# Tuning a minibinder against HPr, one mutation at a time

The starting design is an 80-residue minibinder that lays two helices against the phosphocarrier protein HPr, from the Terrabacteria group of bacteria.

Target sequence: MLRVNIMINNETGLHARPAALFAQTAQQFKSKVTISHAGNHGDAKSVLNILGLGICKGTEILVEADGVDERDALKALQNLVESNFTNTQFLVNDPGRKE

Starting binder: SLTPAQQLRIFRGILDEGAAKLKVATTVQEVKDVKLVITYSLKTAEALPNTSAEHNEVRTRFRKLMKRINVKLAAAEAAQ

Modelled complex:
């Protein structure tokens, strides 16, 4: 199991499209991926669970991955957030979009 | 540990925002962005074990919205 703290700096937080991209990216991996904020946690592969956490701009979240590809999972999610959700397939950078 | 009421509130919010964004979308990419959100939200709603009339209504609303999205996406792609 690996874990990383990630700062959410995009204007909308983990709402709507950012939440869907985060879940889509997490679903690419076999590892169990957990997202935590303010003492609450949820399945990072579930858009419902992400939205239920109420993650806004300026929020630091904890992301945990447990499985055979746990390192790749965390790297992909960290890259997605650091790209301001412009990497729509975690391998492609789209600098023309900011969220 | 979301309650059923919280789940339904979140799903209805996603549906309302998705329908509004679809109505004003003018580019293929804008329609694709709406499709992304609704696709993963529908998957989540279908995976829940809840069988209430309210959960089934939300699932039906997601499926109907997905049909509208796919129609608009096809039209937008054809206009390119």

The binder's first helix (Q7, I10, F11, I14) and its loop residues L2 and L48 gather around the target's L48, L51 and G52. Its second helix (D33, L36, V37, Y40, T44) runs along the target's A16 to Q27 and reaches the target's V47 and L48.

All structures here are models, and every verdict on binding is a prediction drawn from them, with nothing measured. Each mutant is compared with the template, the best design so far. Mutations always refer to binder positions.

## D33N

D33, in the second helix, forms a salt bridge with the target's R17. Can a neutral amide do the same job?

The mutant ranks worse. N33 still packs against R17, but a hydrogen bond replaces the salt bridge. The pose also shifts, and the binder's K32 meets the target's P95. The lost charge pairing is the likely cost.

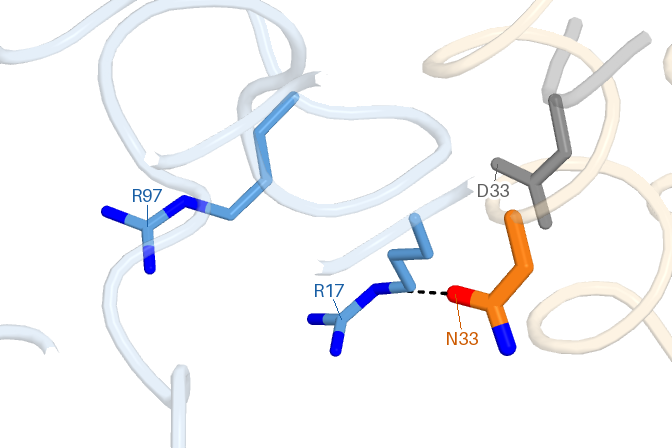
D33N beside the target's R17 and R97, with the old side chain in gray, the new one in orange and target residues in blue. Only one of the repeated predictions is pictured each time, with dashes for its possible hydrogen bonds; the text counts only contacts that most of the models share.

## L36M

L36, a turn further along, rests on the target's A20 and L21. What happens with a longer, more flexible methionine?

Computed binding goes down. M36 touches the same residues, so the contacts offer no explanation, though leucine's shape may simply fit more snugly.

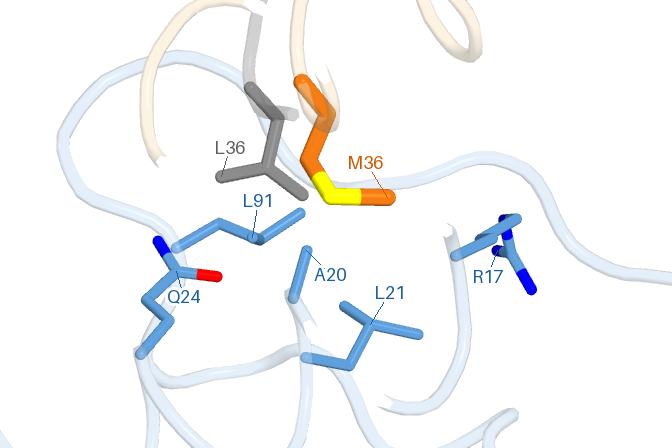
L36M with the target's R17, A20, L21 and Q24.

## V37I

Next door, V37 sits against the target's A16 and R17. Is there room for an extra carbon?

The mutation is predicted to be harmful. I37 reaches no new partner, which suggests that the added bulk has little to offer in this setting.

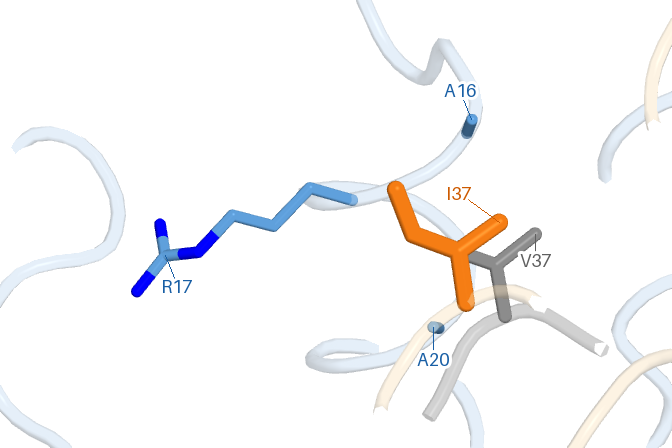
V37I near the target's A16, R17 and A20.

## Y40R

Y40 extends from the second helix over the target's Q24, Q27 and V47. Would arginine suit this partly polar patch?

It ranks far worse, and the model no longer places the binder with confidence. A flexible, charged side chain may be a poor substitute for nonpolar packing in the middle of the interface.

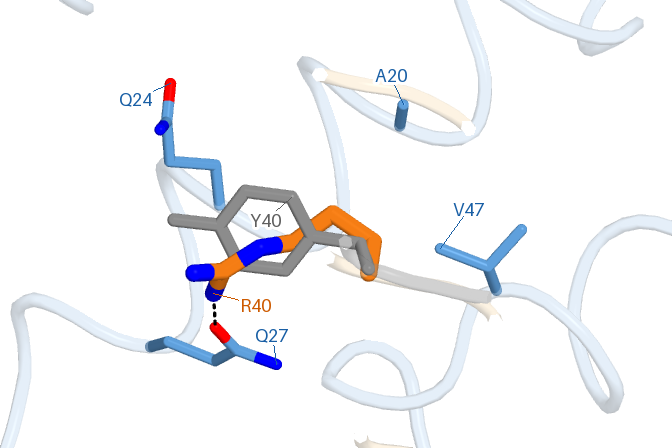
Y40R with the target's A20, Q24, Q27 and V47.

## I14L

In the first helix, I14 leans on the target's L51. Does it matter where the side chain branches?

This mutant is predicted to bind better, and I14L enters the template. L14 keeps the L51 contact, while the binder's K43 picks up a hydrogen bond to the target's Q27. Leucine generally suits helices better than isoleucine and may let the binder settle differently.

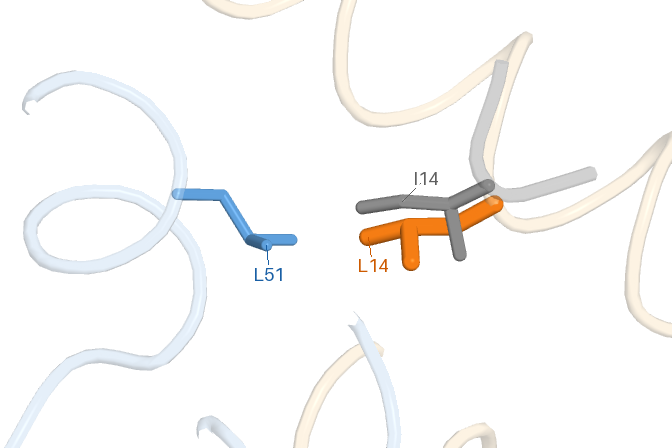
I14L next to the target's L51.

## L2V

L2, in the binder's N-terminal loop, covers the target's L48 and G52. Is a shorter side chain enough?

The mutant ranks worse than the I14L template. V2 holds on to the target's L48 but loses G52, probably because it lacks leucine's reach.

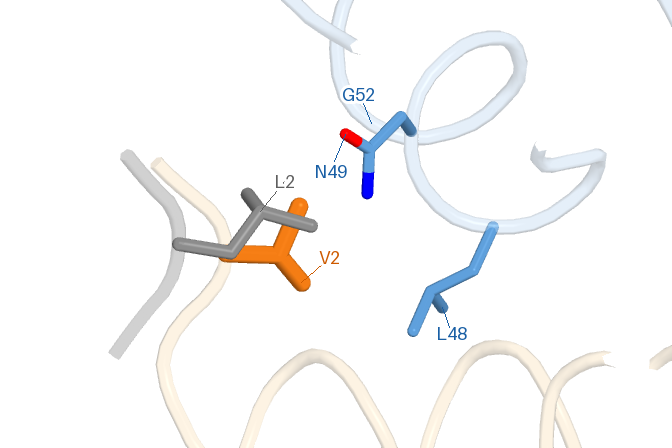
L2V with the target's L48, N49 and G52.

## L48F

The binder's own L48, in the loop after the second helix, happens to touch the target's L48. How does an aromatic ring fare there?

Computed binding drops sharply. F48 has the same partner, so the contacts leave the loss unexplained. The rigid ring may crowd the other binder residues around that target leucine.

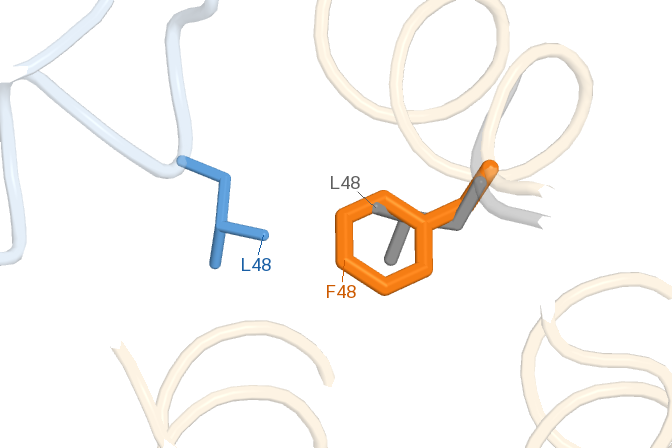
The binder's L48F mutation beside the target's L48.

## K35V

K35 belongs to the second helix but has no lasting contact with the target. Is it free to change?

Valine is predicted to be very harmful, and the docking becomes uncertain. No lost contact accounts for this. One possibility is that valine, a weak helix former, unsettles the helix carrying its interface neighbors.

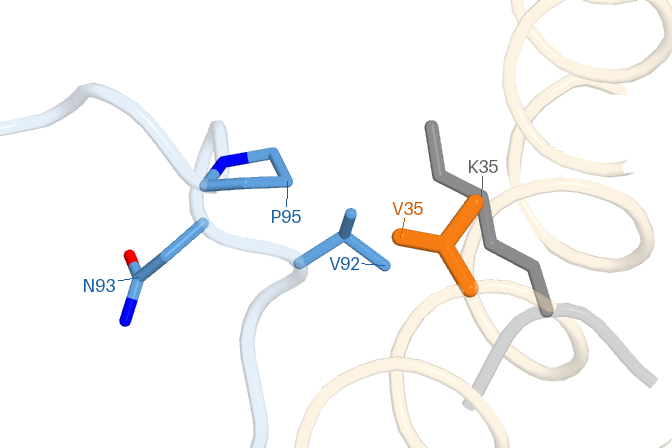
K35V with the target's V92, N93 and P95.

## L36D

L36 makes nonpolar contact with the target's A20 and L21, not far from the target's positively charged R17. Could an aspartate work here?

The mutant ranks far worse, with no reliable binding pose. Pressing a carboxylate against alanine and leucine probably strips away its water with little in return.

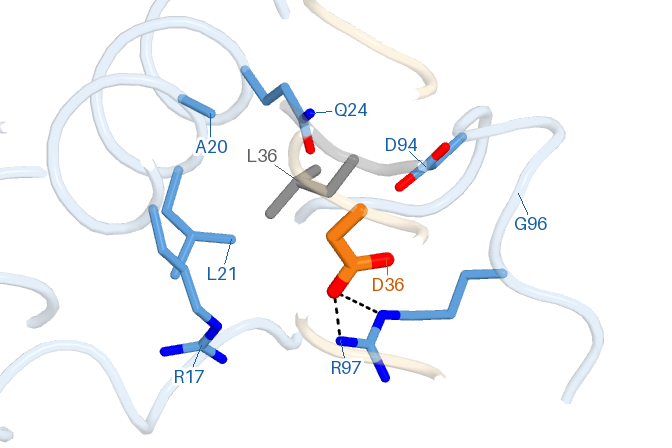
L36D among the target's R17, A20, L21 and Q24.

## L36I

Isoleucine matches L36 in size and hydrophobicity. Can it take over the packing on the target's A20 and L21?

It is predicted to bind worse. I36 keeps L21 but loses A20, although the binder's L14 now reaches the target's A16. Together with the methionine and aspartate results, this suggests that the site selects for shape as well as nonpolar character.

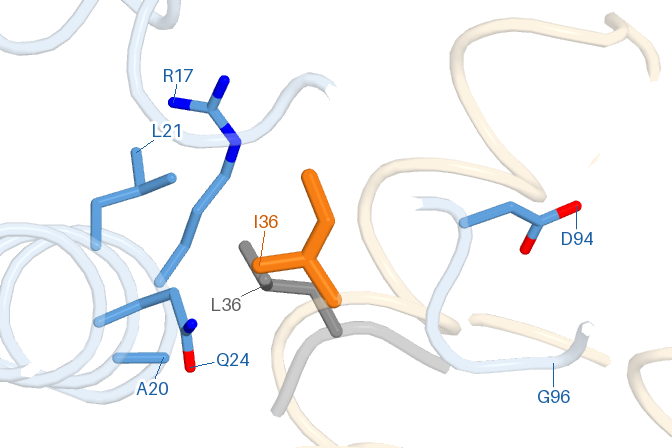
L36I alongside the target's R17, A20, L21 and Q24.

## D33F

D33 both packs against the target's R17 and pairs with its charge. Aromatic rings can stack on arginine, so might phenylalanine serve?

Computed binding falls steeply, and the model cannot settle on a pose. Both replacements at this position remove the negative charge, and this one also gives up hydrogen bonding, which may explain its larger penalty.

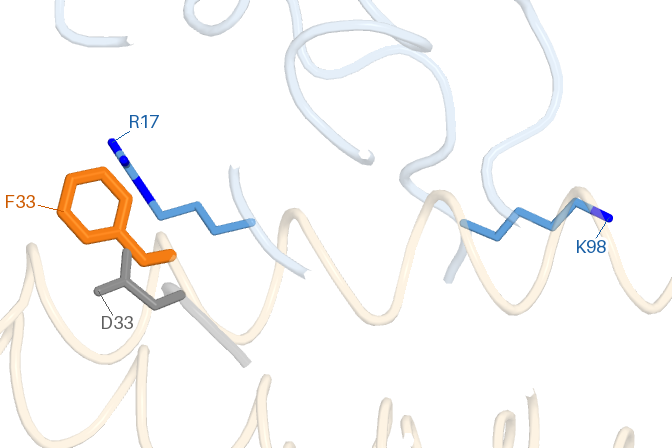
D33F near the target's R17 and K98.

## Q7M

Q7, early in the first helix, is a polar residue lying against the target's L48. Would nonpolar methionine be a better neighbor?

The mutant ranks worse. M7 keeps that contact, but the binder's L48 loses its hold on the same target leucine. Methionine may be displacing a useful neighbor.

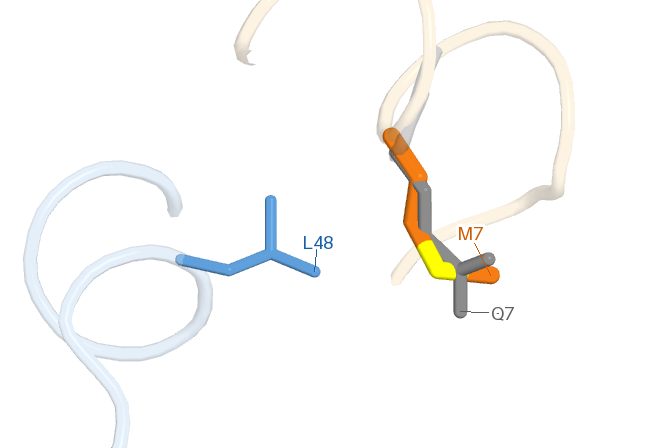
Q7M beside the target's L48.

## Q7S

What if Q7, with its contact to the target's L48, shrinks to serine?

The mutation is predicted to be harmless but brings no gain, so the template keeps Q7. S7 still touches the target's L48, suggesting that glutamine's length contributes little.

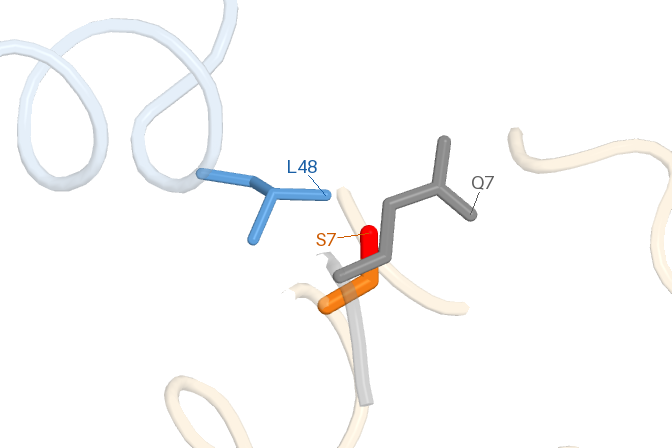
Q7S beside the target's L48.

## Y40L

In the current template, Y40 hydrogen-bonds to the target's Q24 and packs against both Q24 and Q27. What comes of trading it for leucine?

Computed binding goes up, and the template becomes I14L+Y40L. L40 gives up the hydrogen bond and the Q27 contact, keeps packing on Q24 and adds the target's A20. Given arginine's poor showing, compact nonpolar packing seems to matter more here than polar bonds.

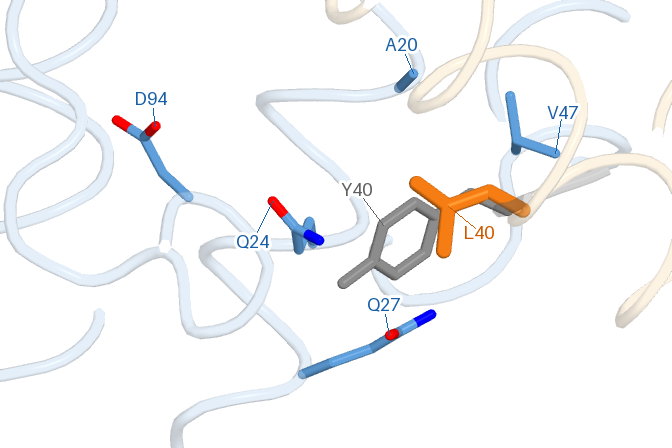
Y40L with the target's A20, Q24, Q27 and V47.

## V37I on I14L+Y40L

V37 still touches the target's A16 and R17, but a turn away the binder now has a smaller residue at position 40. How does isoleucine do in this setting?

The mutant ranks far worse. I37 has the same partners, yet the pose shifts, perhaps because the binder must move to accommodate the extra carbon.

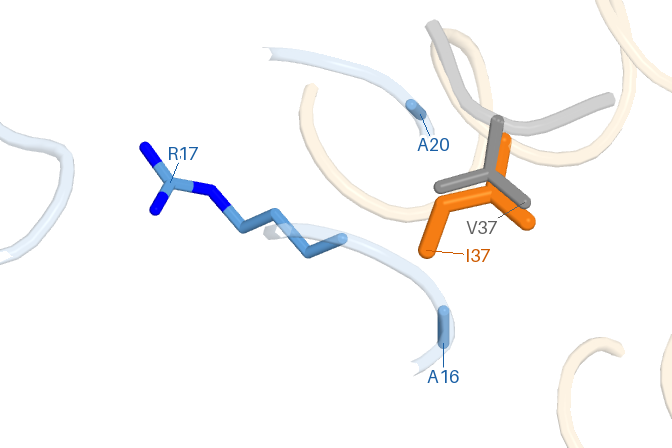
V37I on the I14L+Y40L template, with the target's A16, R17 and A20.

## T44D

T44, late in the second helix, rests on the target's L48. What does a negative charge do beside that leucine?

The mutation is predicted to be helpful, making I14L+Y40L+T44D the template. D44 hydrogen-bonds to the target's S46 and to the backbone of the target's V47 and L48, while packing against S46 and L48. Those backbone groups lie at the start of a helix, where free amides welcome a carboxylate, so D44 probably acts as a helix cap.

The neighbors also gain contacts: the binder's L36 meets the target's Q24, V37 meets the target's A20, and L40 meets the target's V47.

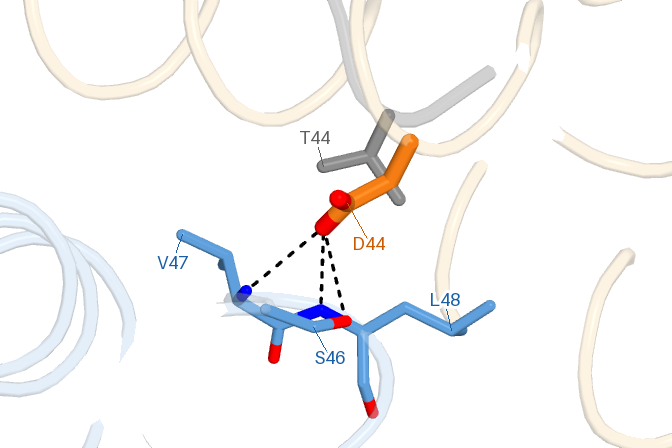
T44D with the target's S46, V47 and L48.

## V37I on I14L+Y40L+T44D

V37 now contacts the target's A20 as well as A16 and R17. How does isoleucine compare here?

Computed binding is about the same, so V37 stays. I37 touches exactly the same residues. The cost of the extra carbon apparently depends on how the rest of the binder sits, and it brings no gain in any of these templates.

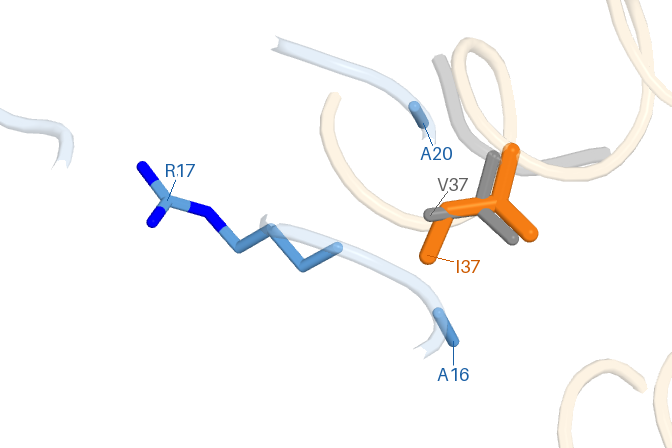
V37I on the I14L+Y40L+T44D template, with the target's A16, R17 and A20.

## The resulting design

The best design is I14L+Y40L+T44D. It ranks far better than the start, and its interface is predicted with confidence. In this model, the binder's L14 touches the target's A16 as well as L51, and the binder's E17 hydrogen-bonds to the target's H15.

Final binder: SLTPAQQLRIFRGLLDEGAAKLKVATTVQEVKDVKLVITLSLKDAEALPNTSAEHNEVRTRFRKLMKRINVKLAAAEAAQ

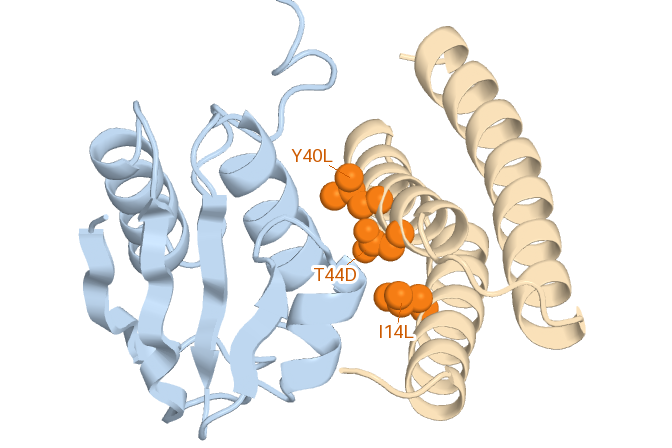
The whole final complex, with the target in pale blue, the binder in pale orange and the mutated side chains as orange spheres.

## What HPr wants from a binder

The predictions favor closely fitted nonpolar side chains with an acidic residue on either side. Binder D33 pairs with the target's R17, while binder D44 bonds to the target's S46 and the backbone just beyond it. Between them, leucines at binder positions 36 and 40 and valine at 37 cover the target's A16, A20, L21, Q24 and V47.

Around the target's L48, L51 and G52, the models prefer leucine at binder positions 2, 14 and 48. The binder's I10 and F11 also pack there but are untested, and position 7 tolerates either glutamine or serine.

The predictions argue against removing the charge at binder position 33, putting aspartate at 36 or arginine at 40, shortening L2, or introducing methionine at 7 or phenylalanine at 48. Even mild swaps at 36 and 37 tend to lower computed binding, and K35V shows that a position without target contacts can still be costly to change.